The target was an NAD(P)-binding domain-containing protein from an unclassified Ustilago.

Target sequence: MSSTPLSIFVIRGHGKVALHFTRQAAARGHKIFSMIRQPEHASDLPSGPTSDSVQPVIASLEQSSVSDIASLFTKYSPNIILFSAGAGGKGGPERTKTVDEHGAIKVFDVFKLLS

Starting nanobody, numbered sequentially along the chain: QVQLVESGGGLVQAGGSLRLSCAVSGRTSNIYNMGWFRQAPGKEREFVATIIPAVDFTLYADSVKGRFTISRDTAKNMVFLQMNSLKIEDTALYYCAVSRSSGIFFIISPGNYDYWGQGTQVTVSS

Co-folded model of the target and the binder:
Amino acid sequence: MSSTPLSIFVIRGHGKVALHFTRQAAARGHKIFSMIRQPEHASDLPSGPTSDSVQPVIASLEQSSVSDIASLFTKYSPNIILFSAGAGGKGGPERTKTVDEHGAIKVFDVFKLLS
Amino acid sequence: QVQLVESGGGLVQAGGSLRLSCAVSGRTSNIYNMGWFRQAPGKEREFVATIIPAVDFTLYADSVKGRFTISRDTAKNMVFLQMNSLKIEDTALYYCAVSRSSGIFFIISPGNYDYWGQGTQVTVSS
């Protein structure tokens, strides 16, 4: 244990990069709240040392209001919020940039509400 | 407030290796998401690798997986990029970048990174 366990909320948790991150972080003893859009995607989430290591949170960044997302962050009180847009690999850098911009604006607005 | 200085670039033959270094100075008290980006002439700056020290996580662009390794020296506020099996298409200006601690990590987005170095040139010849 080279570091203190952290609580991490992962936006778009079913993405390729997000799944890769979740696997590694959970294996190191961190707690992961993985935001996914569809309940059936929960079975794709990596396992950790315990059944509590990775917990799905059913929500859509696109369909949720800023207030809805802020309520999730307040409810779970994570140490870190991870947003890894563009993990799908399609369309190259330009497509990844567009997805990042839309998601980034909403998450920044949430931080304004919570600060 | 934060300054980054890259070094270790140069001319290298295809198949060769280089190690890039990034010294981070100034107000470094908070943990940063640290990364490397590169820009070839006429192209947009592209993600190469990132490290999130708080969770000991690394991520690489598909084009460099298995060949490049990002690492850090926390005590000296340095980040490194070991580049092996270099290809002509790796030719670019390589930038080190860092972001402020905790909150949002946009792992592959340049917009996540608050501070950038001036870059170090890597040129791979055949």

Every structure and every gain, loss or tie in binding described here was computed rather than measured.

With D56E and G103I in place, the first mutant was predicted to engage the target better than the starting nanobody. In CDR2, E56 preserved the salt bridge to target R28. In CDR3, I103 rested against target F111, which glycine had only grazed, and binder S102 gained a backbone hydrogen bond to target I81, although binder L59 and I107 lost packing. Added hydrophobic burial may have helped, but neither substitution was tested alone. This mutant became the baseline, the best design so far.

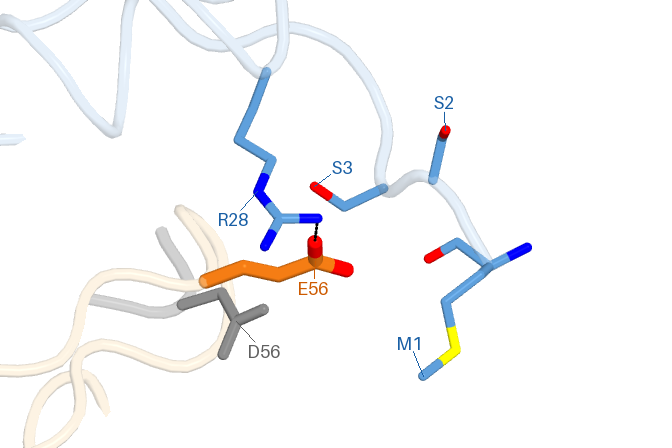
D56E near target R28, with the old side chain in gray, the new one in orange and target residues in blue. Each close-up shows one of several predicted models, with close polar atoms joined by dashes; the text follows the consensus of the predictions, so the two can differ.

Introducing E56D, S102G and F106D decreased the predicted affinity, and the baseline was kept. Binder F106 had lain against target F83, A85, D100 and A104, whereas aspartate retained only the backbone hydrogen bond to F83. Binder position 56 also lost its salt bridge, while G102 kept its backbone bond. Either loss could have contributed.

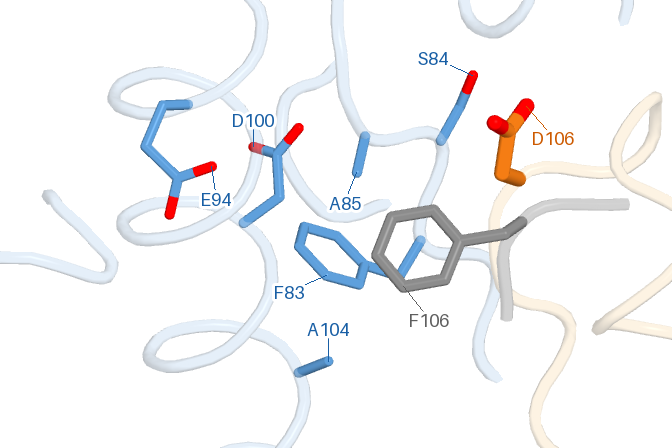
F106D among target F83, A85, D100 and A104.

R100Q and I107P together made the modelled binder hold the target more tightly. Binder position 100 had no lasting contact before or after. P107 settled against target A85, where isoleucine had merely brushed target V17 and S84, and binder F106 now reached target V17 and L82. Proline restricts the backbone and may have shaped CDR3 favorably. Both substitutions entered the baseline.

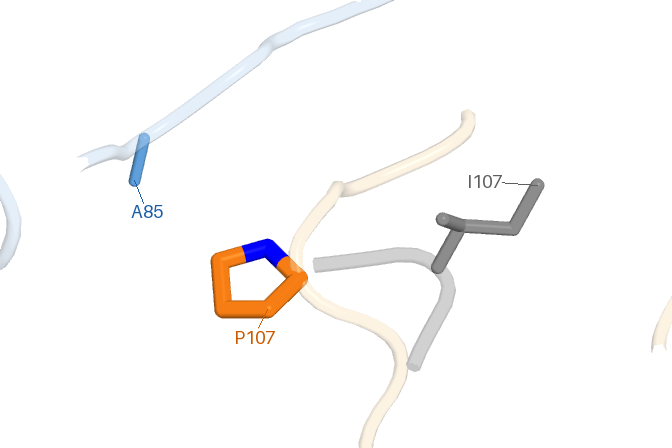
I107P beside target A85, with the old binder laid onto the new pose.

As a variant of this baseline, the P53V and F106D mutant was predicted to be a far weaker binder and was discarded. D106 gave up the ring's contacts with target V17, L82 and S84 and the backbone bond to target A85. Binder position 53 stayed clear of the target, although removing its proline could have loosened CDR2.

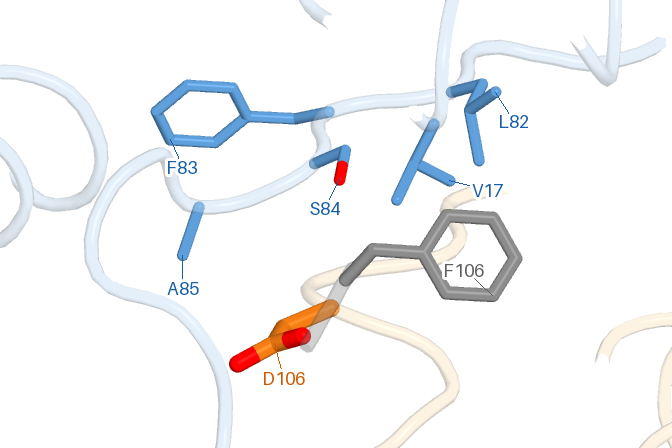
F106D with target V17, L82, F83, S84 and A85.

For P53V, F106D and D114A, computed binding was lower than for the baseline, which stood. D106 again kept only its backbone bond to target F83. The decline was milder than without D114A, but binder position 114 made no stable contact in either form, so the contacts did not explain the difference.

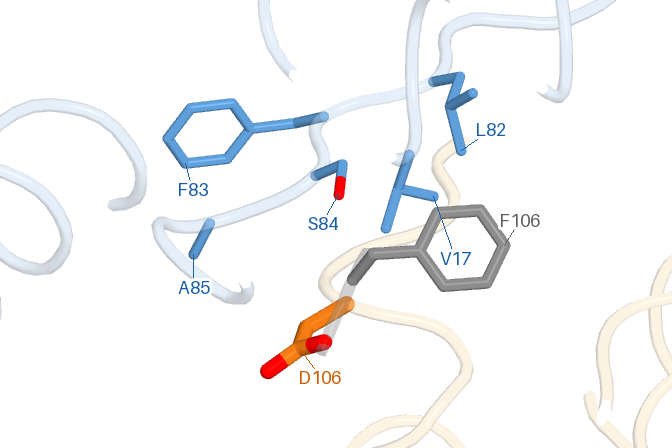
F106D beside target V17 and the segment from L82 to A85.

With P53V, F106D and S109G in place, predicted engagement was far worse, and the mutant was set aside. The same packing and the bond to target A85 disappeared at binder position 106. Neither serine nor glycine at binder position 109 touched the target consistently, and the glycine did not rescue the other two substitutions.

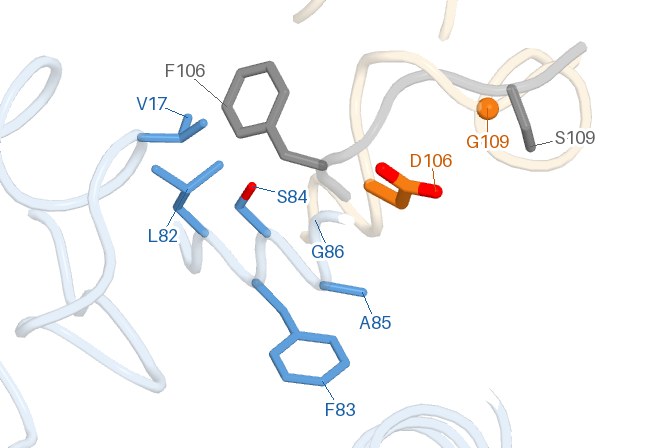
F106D and S109G with target V17 and residues L82 to G86.

Introducing L59M and F106V reduced the expected affinity, so neither was retained. Binder M59 fitted against target V17 and H20 more closely than leucine had, but V106 lost the ring's packing and the backbone bond to target A85. Hydrophobic character alone seemed insufficient at this position, perhaps because valine is too short.

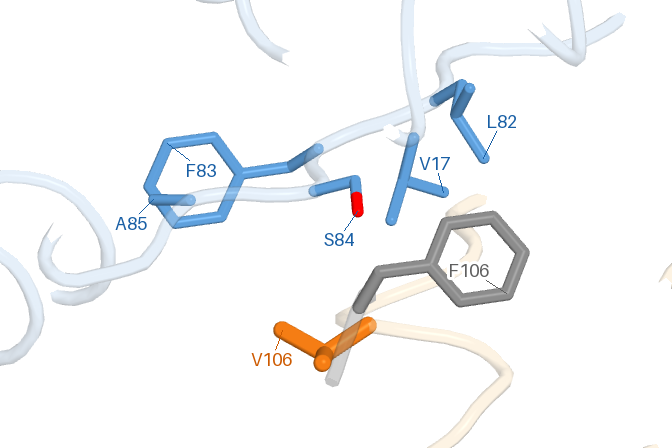
F106V near target V17, L82, S84 and A85.

A54V, S102R and F106D made the binder stick less tightly in the model, leaving the baseline unchanged. V54 gained contact with target L6, and R102 maintained the backbone bond to target I81. D106 still touched target S84 but lost V17, L82 and the bond to A85. The pose also shifted, which made the causes harder to separate.

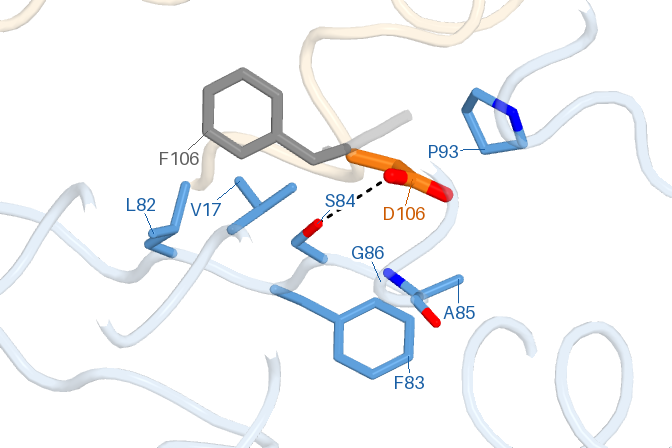
F106D with target V17, L82, S84, A85 and P93.

The mutant carrying Y32E and F57L was predicted to be a much weaker binder and was dropped. It could not be placed reliably on the target, so its contacts were unknown. In the baseline, Y32 of CDR1 lay on target I80, and F57 of CDR2 covered the target helix at H20, F21 and Q24. Losing either aromatic ring might have removed an anchor.

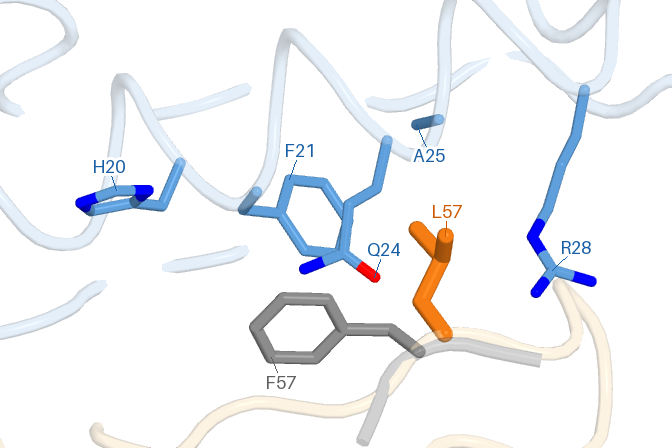
F57L with target H20, F21, Q24, A25 and R28.

For E56Y, S102E and P107Y, predicted binding was far lower, and none was kept. No dependable arrangement of the complex emerged. The substitutions removed the acid beside target R28, added a charge where the binder paired with target I81, and replaced the proline at target A85 with a bulky ring. Any of these could have been disruptive.

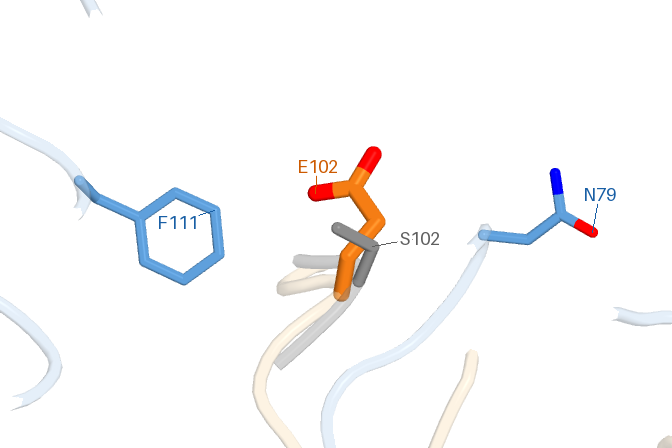
S102E with target N79 and F111.

With S102G and F106D in place, the modelled target was engaged far worse than by the baseline, which was retained. G102 lost the backbone bond to target I81, and D106 lost both its packing and the bond to target A85. Flexible glycine and the missing ring may together have frayed both ends of the pairing between CDR3 and the target strand.

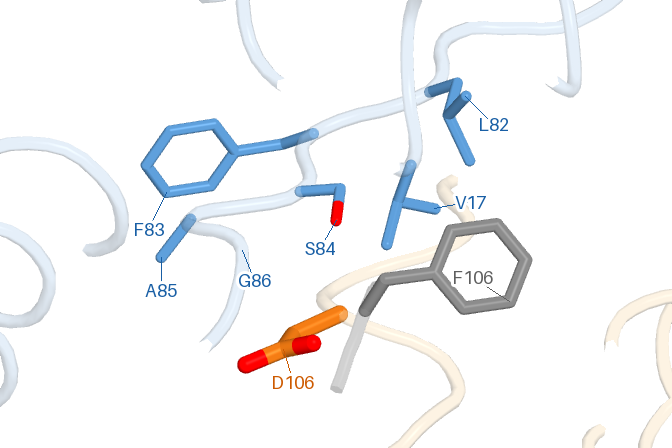
F106D alongside target V17 and the stretch from L82 to G86.

Introducing I52V, A54I and I103Y sharply decreased the predicted affinity, and the mutant was not carried forward. In the baseline, binder I52 met target F21, binder A54 skimmed target L6, H30 and I80, and binder I103 nestled among target I81, V107 and F111. Shortening the first residue or enlarging the others may have spoiled the fit, but no trustworthy pose was available to show this.

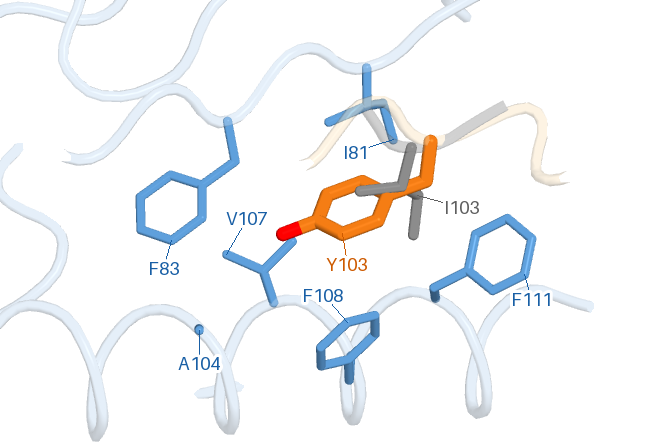
I103Y with target I81, F83, V107 and F111.

E56D, I103W and F105M made the computed grip on the target much looser and were likewise rejected. D56 formed a salt bridge with target R28, and M105 reached target A104, V107 and F108. However, W103 kept only target F111, and binder F106 traded target V17 and L82 for other packing while losing its bond to A85. As with tyrosine, a large ring at position 103 may have fitted poorly.

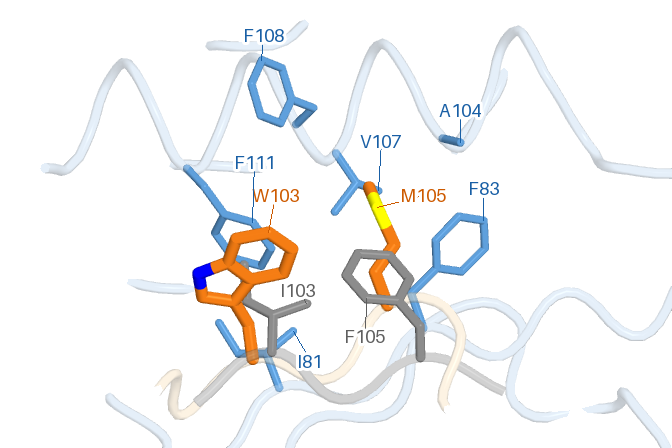
F105M and I103W among target I81, F83, V107, F108 and F111.

As a variant of the baseline, the S102R, F106G and P107I mutant was predicted to be about equally effective and did not replace it. G106 lost the ring's packing and the bond to target A85, and I107 only brushed target V17. R102, however, added a hydrogen bond to the backbone of target P78, which may have compensated. The ring at position 106 thus appeared dispensable in some settings.

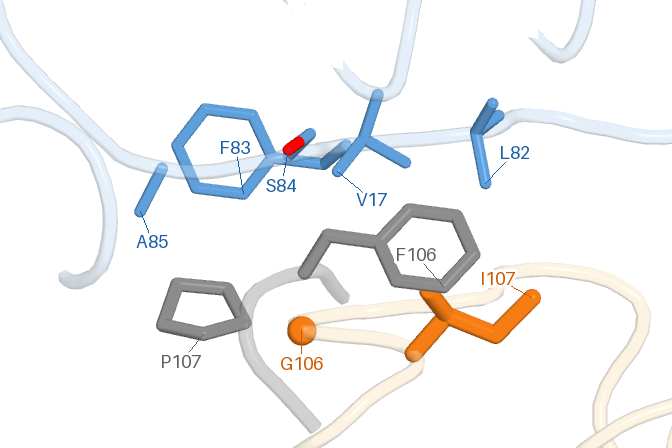
F106G and P107I near target V17, L82, S84 and A85.

For F106D, I108P and S109G, predicted binding was far higher, and this mutant became the baseline. Here D106 preserved the backbone bonds to both target F83 and A85, stayed against V17 and S84, and added a hydrogen bond to S84, a natural partner for a carboxylate. Binder positions 108 and 109 had no persistent contact before or after. Since F106D and S109G had fared badly alongside P53V, P108 may have held the loop in a shape that suited aspartate, although retaining binder P53 could also have mattered.

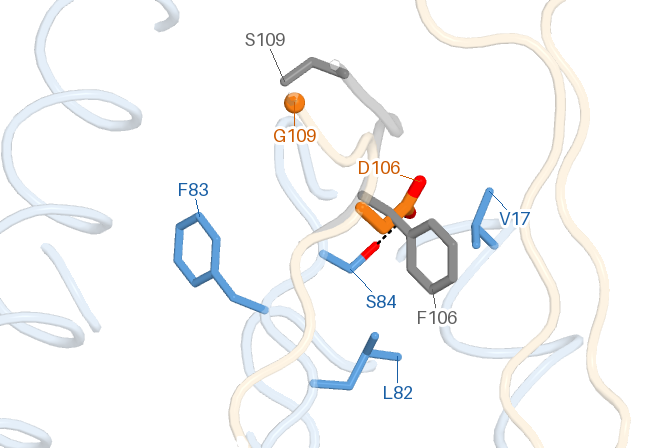
F106D and S109G with target V17, L82, F83 and S84.

With F57I and I104L in place, the target was predicted to be engaged far worse than by the new baseline, which therefore stood. L104 reproduced the packing on target I80 and L82 and the backbone bonds to I81 and F83. I57 gained target A25 but no longer reached V17 or H20. This suggested that the lost ring was costly, though leucine's weaker preference for strands could also have contributed.

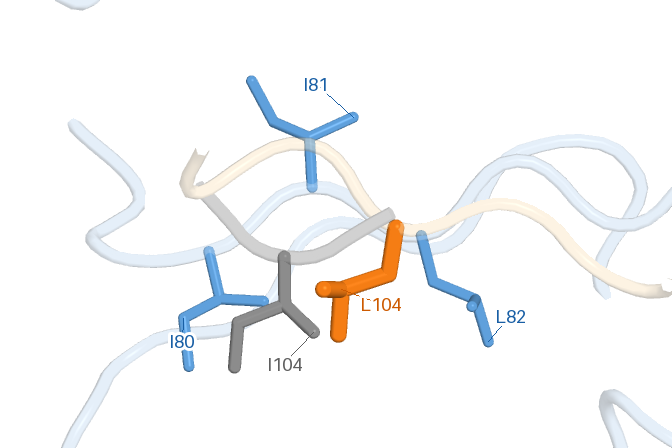
I104L beside target I80, I81 and L82.

The best design overall carried D56E, R100Q, G103I, F106D, I107P, I108P and S109G. It was predicted to bind far better than the starting nanobody, and its interface was modelled with confidence.

Final sequence: QVQLVESGGGLVQAGGSLRLSCAVSGRTSNIYNMGWFRQAPGKEREFVATIIPAVEFTLYADSVKGRFTISRDTAKNMVFLQMNSLKIEDTALYYCAVSQSSIIFDPPGPGNYDYWGQGTQVTVSS

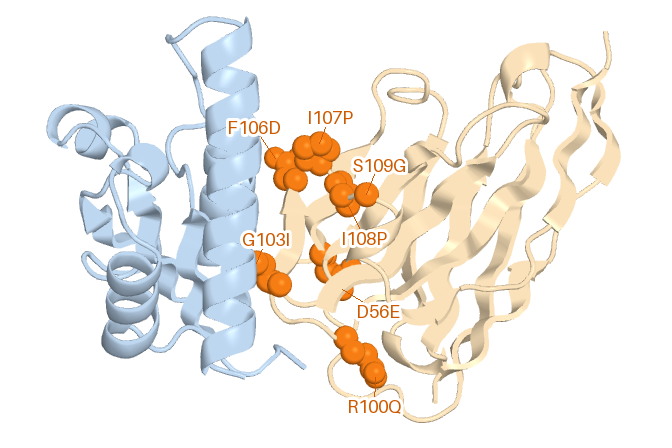
The final complex, with the target in pale blue, the binder in pale orange and side chains that differ from the start as orange spheres.

Taken together, the predictions favored a binder whose CDR3 paired with the target's backbone from I81 to A85 through binder positions 102, 104 and 106. Along this stretch, the best design presented isoleucine at 103 to target I81, V107 and F111, isoleucine at 104 to target I80 and L82, and phenylalanine at 105 to target F83. Position 106 depended on its surroundings. Phenylalanine supplied hydrophobic packing, whereas aspartate, hydrogen bonded to target S84, was favored only when followed by binder P107, P108 and G109.

On the target helix, the favored CDR2 offered an aromatic ring at 57, aliphatic side chains at 52 and 55 against target F21, and glutamate at 56 beside target R28, while binder Y32 covered target I80 on the strand. The predictions disfavored mutants with large aromatics at 103, aliphatic replacements at 57, glycine at 102, or aspartate at 106 without its supporting loop. Because substitutions always came in groups, these preferences applied most securely to the combinations tested.